# A nanobody against a bacterial acylphosphatase

The binder covers a mostly loop-built surface of a bacterial acylphosphatase, where a glycine-rich stretch runs into a helix beside a charged turn.

Target sequence: MAKTAFKGYLSGLVQGVGMRYSVSQVAKEIGVSGGYVRNLRDGRVEVYIEGDEERVEELKRILESNEVGTGQIEEVEGEWLEPQENLTEFEIRK

Starting nanobody: QVKLEESGGGLVQAGRSLRLSCAASEHVEGEYYMGWFRQAPGKERESVAVINEDTDFQSYADSVKGRFTISRDNAKKTLYLQMNSLKPEDTAVYYCAAIYDVDWDSVSWGQGTQVTVSS

Co-folded model of the target and the binder:
């Protein structure tokens, strides 16, 4: 039951296409412990995921395979972290 | 509730250009986006181009990069899509959208304008 976190940045046609909503829904279905998704002013979407390593890896894989929403995720950049925020829900942030 | 009316569609030969227009009844404040989406027969609707109403940041689908340009005229409350080097694959109904991305259920759609590109 290893806990981990992933902070990622989605590039492509990712804002204004329902990406934050879609990512939030998938995160809840997978059952990660918490996280957030927000739009950045540079056009990327920032995603932060905390939870069991297997569940965080599953959500990361779904993002990388562009299986989310009507947008186009062209690249996912990010890093693995120790859990930093201890979130208990997955939130859409502005 | 914003009302959107698209115009400028039609039949054109491949390699030619069209400019789509979308007249909006009002400009909605917040982190709204305006965008163009399209749906070809038998396919799902796809995103074409989106502009962030606050920052003017523009994003495009790979299939249209370098050929299509989204722009707006705030004084006229009009969104444009300049479509250059049109291909038969661009044939679709094009929809203008006002997008409240935080809550995807809050999208206002136009009625659509047909673009047909003949080879």
């Amino acid at each position: 039951m290893a806990k981990t976190a992933f902070k990622g940045y989605l590039s492509g046609l990712v804002q204004g296409v329902g990406m934050r909503y879609s990512v939030s829904q998938v995160a809840k279905e997978i059952g990660v412990s918490g996280g957030y998704v927000r739009n950045l002013r540079d056009g990327r979407v920032e995603v932060y995921i905390e939870g069991d390593e297997e569940r965080v890896e599953e959500l990361k894989r779904i993002l990388e395979s562009n299986e989310v929403g009507t947008g186009q995720i062209e690249e996912v950049e990010g890093e693995w972290l120790e859990p930093q925020e201890n979130l208990t829900e997955f939130e859409i942030r502005k | 509730q914003v009302k959107l009316e698209e115009s400028g569609g039609g039949l054109v030969q491949a390699g030619r250009s069209l400019r789509l227009s979308c007249a909006a009844s009002e400009h909605v404040e917040g982190e709204y986006y305006m965008g163009w989406f399209r749906q070809a027969p038998g396919k799902e609707r796809e995103s074409v181009a989106v502009i962030n109403e606050d920052t003017d940041f523009q994003s495009y689908a790979d299939s249209v990069k370098g050929r299509f340009t989204i722009s707006r005229d705030n004084a006229k409350k009009t969104l444009y899509l300049q479509m250059n080097s049109l291909k038969p694959e661009d044939t679709a109904v094009y929809y203008c959208a006002a997008i409240y991305d935080v809550d995807w259920d809050s999208v206002s759609w136009g009625q659509g304008t047909q673009v047909t590109v003949s080879s």

Numbering is sequential along each chain, and substitutions always refer to the binder. All structures and binding effects here are computed predictions, not experimental results.

At the start, the binder's CDR1 meets the target's Gln15, Gly16 and Asn39. CDR2 covers target Leu13 and the Arg41–Gly43 turn, while CDR3 reaches Val17, Gly18, Arg20 and Ile92. Each trial is compared with the working design, the best so far.

## Trial 1: W104D + D105R

What happens when the charges on CDR3 are rearranged? The modelled interface improves greatly, and both substitutions enter the working design. Trp104 lay against the target's Val17 and Gly18, whereas Asp104 sits against Gly16 and Gly18. Arg105 reaches target Tyr21, where Asp105 had no lasting contact. Either change could be responsible.

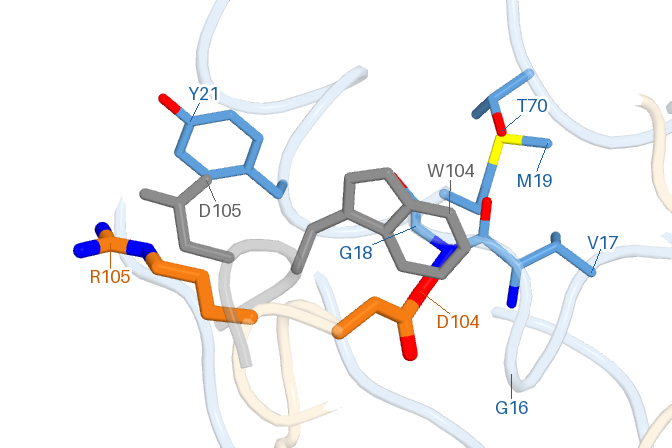
W104D + D105R near target Gly16, Gly18 and Tyr21, with old side chains gray, new ones orange and target residues blue. These views use one predicted model apiece and draw its polar contacts as dashes; the text goes by what most predictions agree on, which may be fewer bonds.

## Trial 2: F57H + D104I

How do histidine in CDR2 and isoleucine in CDR3 fare? The pair is predicted to be deleterious and is dropped. Phe57 covered the target's Asp42 and Gly43, but His57 covers only Gly43. Ile104 trades the aspartate's glycine contacts for target Tyr21. Exposed backbone around those glycines may suit a polar group better.

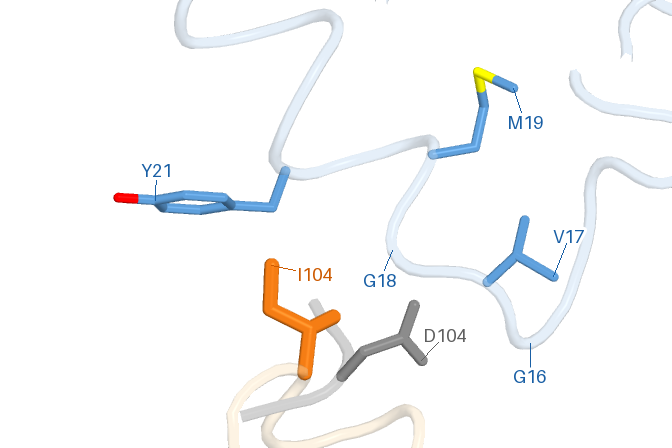
D104I with target Gly16, Gly18 and Tyr21.

## Trial 3: Y33F + D104T

What follows from removing a hydroxyl in CDR1 and a charge in CDR3? The variant comes out behind in the prediction. Without the hydroxyl, Phe33 still rests on the target's Gln15 and Gly16 but loses the hydrogen bonds to Gln15 and Asn39. Thr104 holds no persistent contact. Neither substitution is kept.

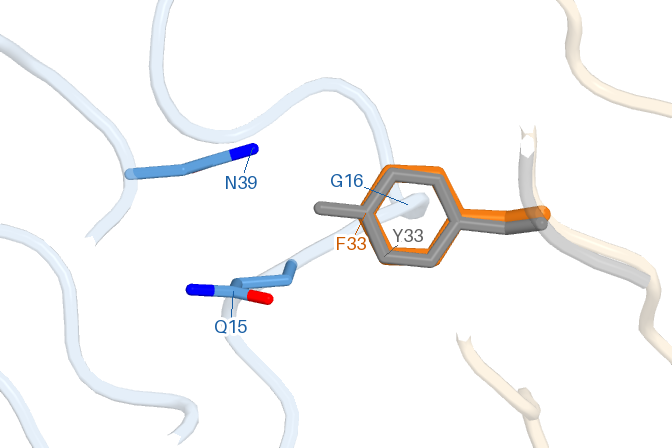
Y33F with target Gln15, Gly16 and Asn39.

## Trial 4: Y33H + V102R

What do histidine in CDR1 and arginine in CDR3 bring? Together they are predicted to be neutral, so the working design stands. His33 keeps the hydrogen bond to target Gln15 but not to Asn39. Val102 made a backbone hydrogen bond to target Arg20 and touched Lys94, while Arg102 only grazes Arg20 and Ile92.

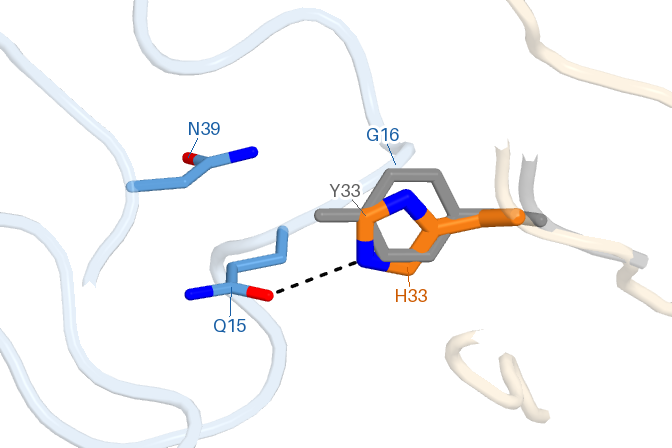
Y33H with target Gln15, Gly16 and Asn39.

## Trial 5: Y33H + E53L

How does the same histidine do alongside leucine in CDR2? This pairing is predicted to be beneficial and is carried forward. His33 again bonds to target Gln15, suggesting that the Asn39 bond is dispensable. Neither glutamate nor leucine at 53 steadily touches the target. Elsewhere, the binder's Asp104 now contacts target Arg20 and hydrogen-bonds to its backbone, so the benefit may be indirect.

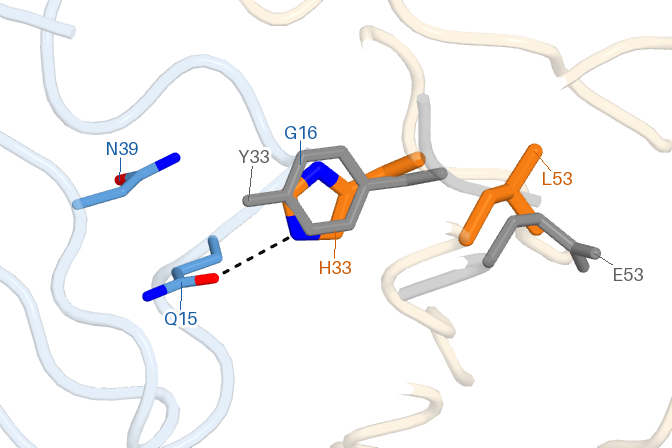
Y33H + E53L, with target Gln15, Gly16 and Asn39 drawn.

## Trial 6: V28L + T55E

What comes of a larger residue in CDR1 and another acid in CDR2? The modelled interface deteriorates sharply, and both are discarded. Position 28 makes no steady contact either way. Thr55 leaned on the target's Arg41, and Glu55 forms a salt bridge with it, but the binder's Asp54 loses its own. The contacts of binder Phe57 with Asp42 and binder Arg105 with Tyr21 also go.

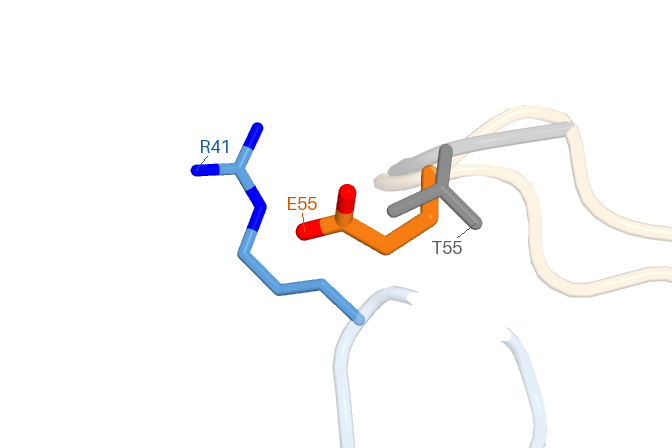
T55E with target Arg41.

## Trial 7: T55E + F57I

And with Glu55 next to isoleucine? This variant falls far behind in the prediction and is set aside. Glu55 again takes target Arg41 from the binder's Asp54, replacing a salt bridge without adding one. Ile57 touches target Asp42 but not Gly43, perhaps because a branched chain covers the turn less well than a flat ring.

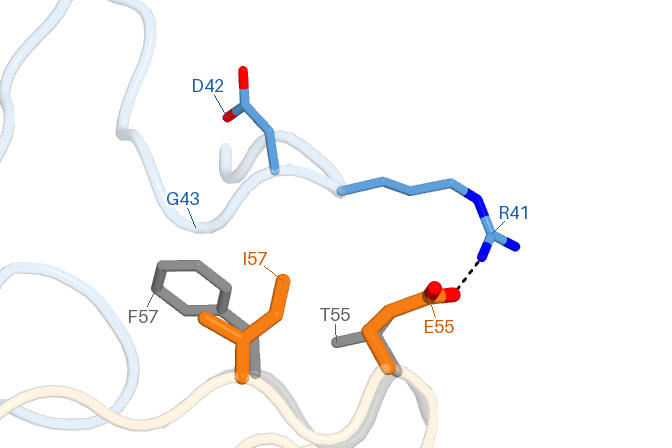
T55E + F57I with target Arg41, Asp42 and Gly43.

## Trial 8: T55A + I99D + D104S

What if two side chains shrink and an acid enters at 99? The set is predicted to be strongly deleterious and is not kept. Ala55 lets go of target Arg41, and Asp99 merely brushes Arg20 where Ile99 rested on Gly16. Ser104 loses everything the aspartate holds in the working design, including a salt bridge to target Arg20 and hydrogen bonds to the Arg20 and Tyr21 backbone. The binder's Asp54 and Asp101 lose their bonds too.

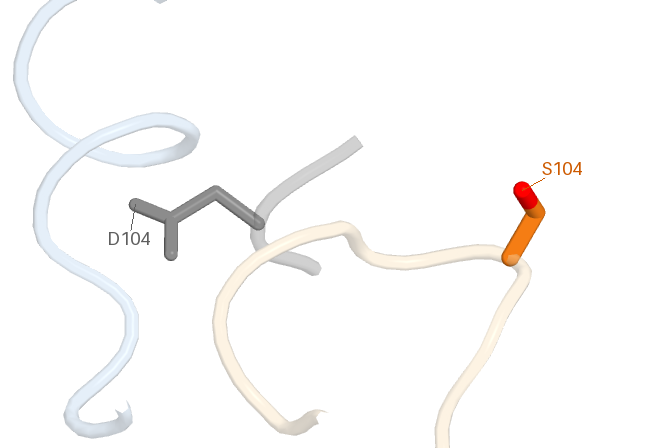
D104S, with the old binder laid onto the new pose and no target residue close enough to draw.

## Trial 9: F57D + D104T

How does the binder respond to aspartate at 57 and threonine at 104? It comes out far behind in the prediction, and the working design is unchanged. No reliable binding arrangement emerges, so new contacts cannot be read. Removing the ring and placing an acid near the target's Asp42 is plausibly costly, as is giving up the salt bridge to Arg20.

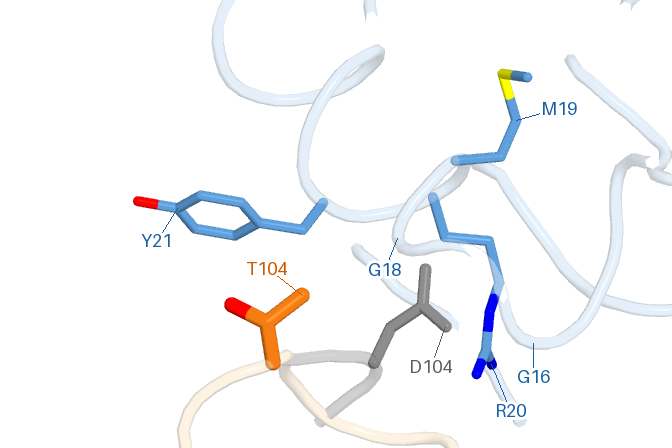
D104T laid onto the earlier design's pose, with target Gly18, Arg20 and Tyr21.

## Trial 10: N52R + D104T

What about Thr104 with arginine in CDR2? The predicted effect is neutral, and the pair is not adopted. Asn52 hardly reached target Gln15, whereas Arg52 hydrogen-bonds to it and lies against Arg41 despite their like charges. Thr104 again sheds the aspartate's contacts. The new CDR2 contacts may offset that loss.

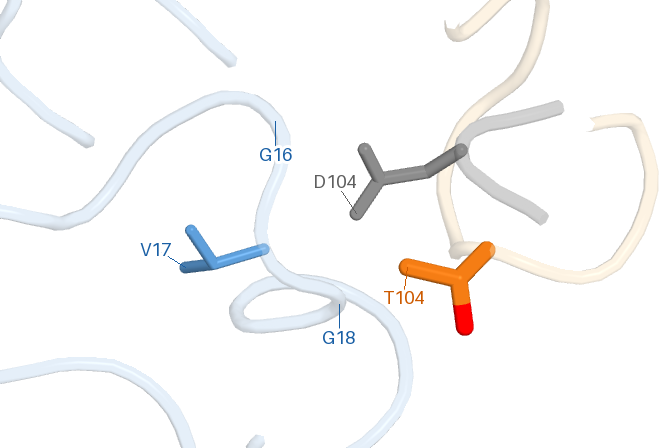
D104T with target Gly16, Val17 and Gly18, the old binder laid onto the new pose.

## Trial 11: E31Q + D101W

What is the effect of replacing one acid each in CDR1 and CDR3? The modelled interface deteriorates, so both acids stay. Gln31 loses a faint contact with target Lys94. Trp101 retains the backbone hydrogen bond to target Arg20 and adds contact with Lys94. These contacts do not explain the decline, though less negative charge near basic residues might.

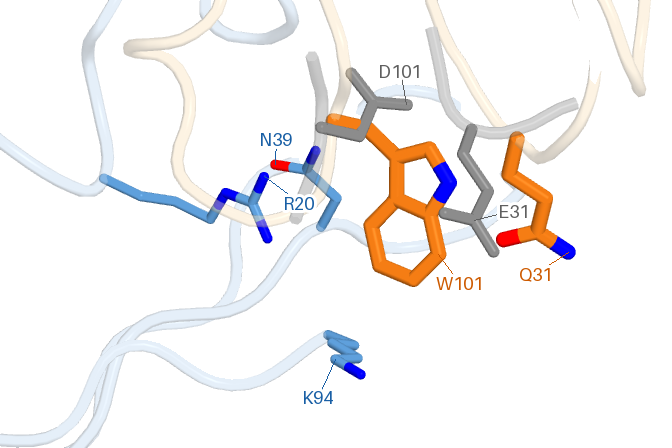
E31Q + D101W with target Arg20, Asn39 and Lys94.

## Trial 12: F57I + D104S + R105W

How do isoleucine, serine and tryptophan combine? They are predicted to be deleterious and go no further. Ile57 preserves both turn contacts this time. Trp105 spreads over the target's Val17, Gly18 and Tyr21, where arginine touched only Tyr21. Ser104 bonds to Tyr21 through its backbone but gives up Arg20, a loss the broader packing apparently does not repay.

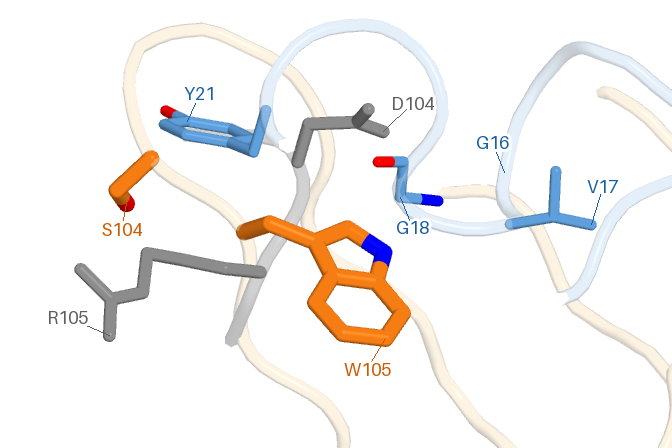
D104S + R105W with target Val17, Gly18 and Tyr21, the old binder laid onto the new pose.

## Trial 13: T55E + F57S

What does Glu55 do beside a small polar residue? The modelled interface deteriorates markedly, and the variant is dropped. Neither new side chain holds on to the target, and binder Asp54 loses its salt bridge. With all three contacts to the Arg41–Gly43 turn gone, the ring at 57 looks like a support for its neighbours.

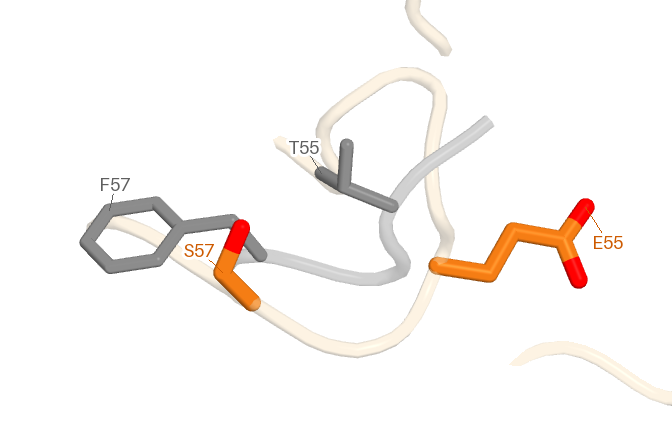
T55E + F57S, with the old binder laid onto the new pose and no target residue close enough to draw.

## Trial 14: I99F + D101A

What results from a ring at 99 and alanine at 101? The prediction puts this variant far behind, and it is discarded. Phe99 lies on the target's Val17 and Gly18 instead of Gly16, while Ala101 keeps the backbone bond to Arg20. Binder His33 loses Gln15 and binder Asp54 loses Arg41, suggesting that the bulkier residue may shift the whole nanobody.

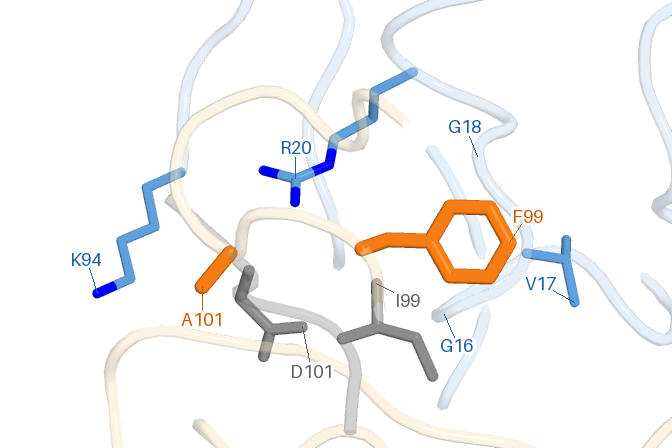
I99F + D101A with target Gly16, Val17, Gly18 and Arg20.

## Trial 15: H33L + D54G + T55I

What if three polar residues in CDR1 and CDR2 become nonpolar? The change is predicted to be highly deleterious and is not retained. The binder finds no dependable placement. None of the new side chains could supply the hydrogen bond to target Gln15 or the salt bridge to Arg41, which is a likely reason.

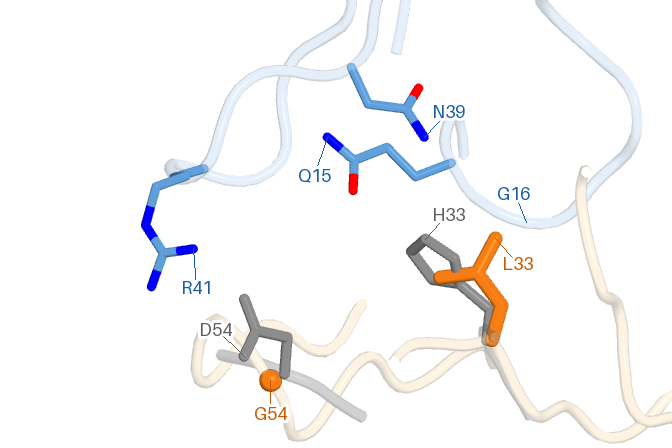
H33L + D54G laid onto the earlier design's pose, with target Gln15, Gly16 and Arg41.

## Trial 16: I99T + R105D

How do threonine at 99 and the original aspartate at 105 perform? The modelled interface deteriorates steeply, leaving the working design as it was. Thr99 scarcely reaches target Gly16, and Asp105 loses Tyr21. Both shorter, polar side chains seem to leave target surface uncovered.

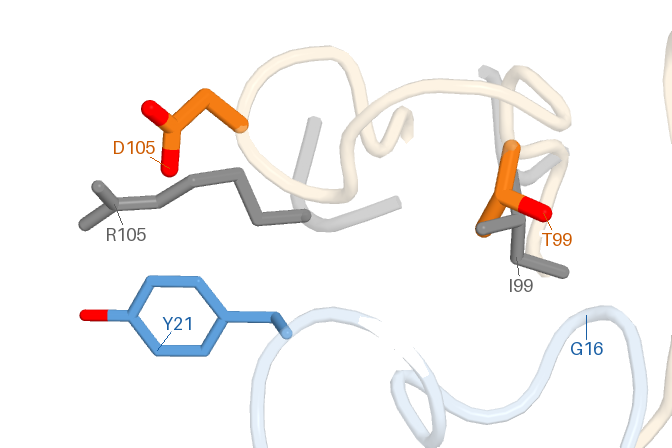
I99T + R105D with target Gly16 and Tyr21.

## Trial 17: T55E + S59L + V102E

What happens when Glu55 comes with Leu59 and Glu102? The trio comes out ahead in the prediction and becomes the working design. Glu55 takes over the salt bridge from binder Asp54 while also packing against target Arg41. Leu59 keeps serine's contact with target Leu13 and adds Gln15, which binder Phe57 now reaches too. Glu102 only skims target Lys94, where valine made firmer contact. Since Glu55 appeared earlier in poorer variants, its partners probably matter, though none is tested alone.

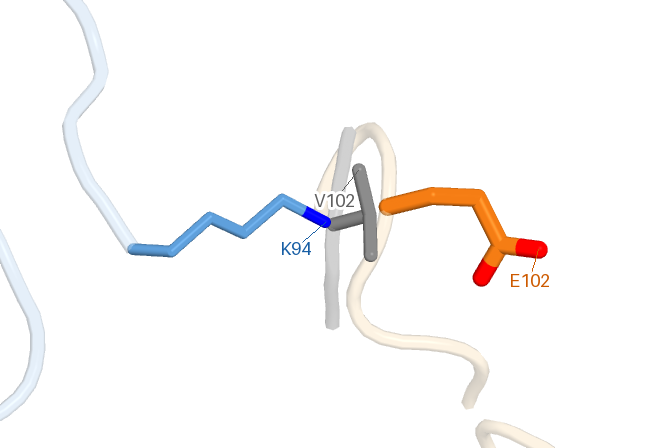
V102E with target Lys94.

## What this target wants from a binder

The best design carries Y33H + E53L + T55E + S59L + V102E + W104D + D105R. It is predicted to be far better than the start, with a confidently modelled interface.

Final sequence: QVKLEESGGGLVQAGRSLRLSCAASEHVEGEYHMGWFRQAPGKERESVAVINLDEDFQLYADSVKGRFTISRDNAKKTLYLQMNSLKPEDTAVYYCAAIYDEDDRSVSWGQGTQVTVSS

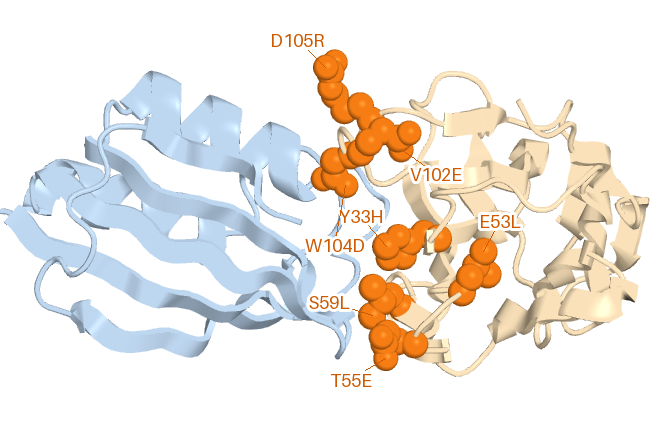
The whole final complex, with the target pale blue, the binder pale orange and side chains that differ from the start as orange spheres.

In CDR3, the predictions favor aspartate at 104 facing the target's Arg20, a long side chain such as arginine at 105 against Tyr21, and isoleucine at 99 over Gly16. In CDR1, position 33 appears to need a hydrogen-bonding ring for target Gln15.

In CDR2, they favor an acid at 54 or 55 for target Arg41, phenylalanine at 57 across the turn, and possibly leucine at 59 over Leu13 and Gln15. Framework Lys65 adds a salt bridge to target Glu74, though no trial varies it.

Variants that shrink the ring at 57, replace Ile99 or remove Asp104 without compensation are predicted to fare worse, so these changes are best avoided. Because every trial combines substitutions, these preferences remain inferences.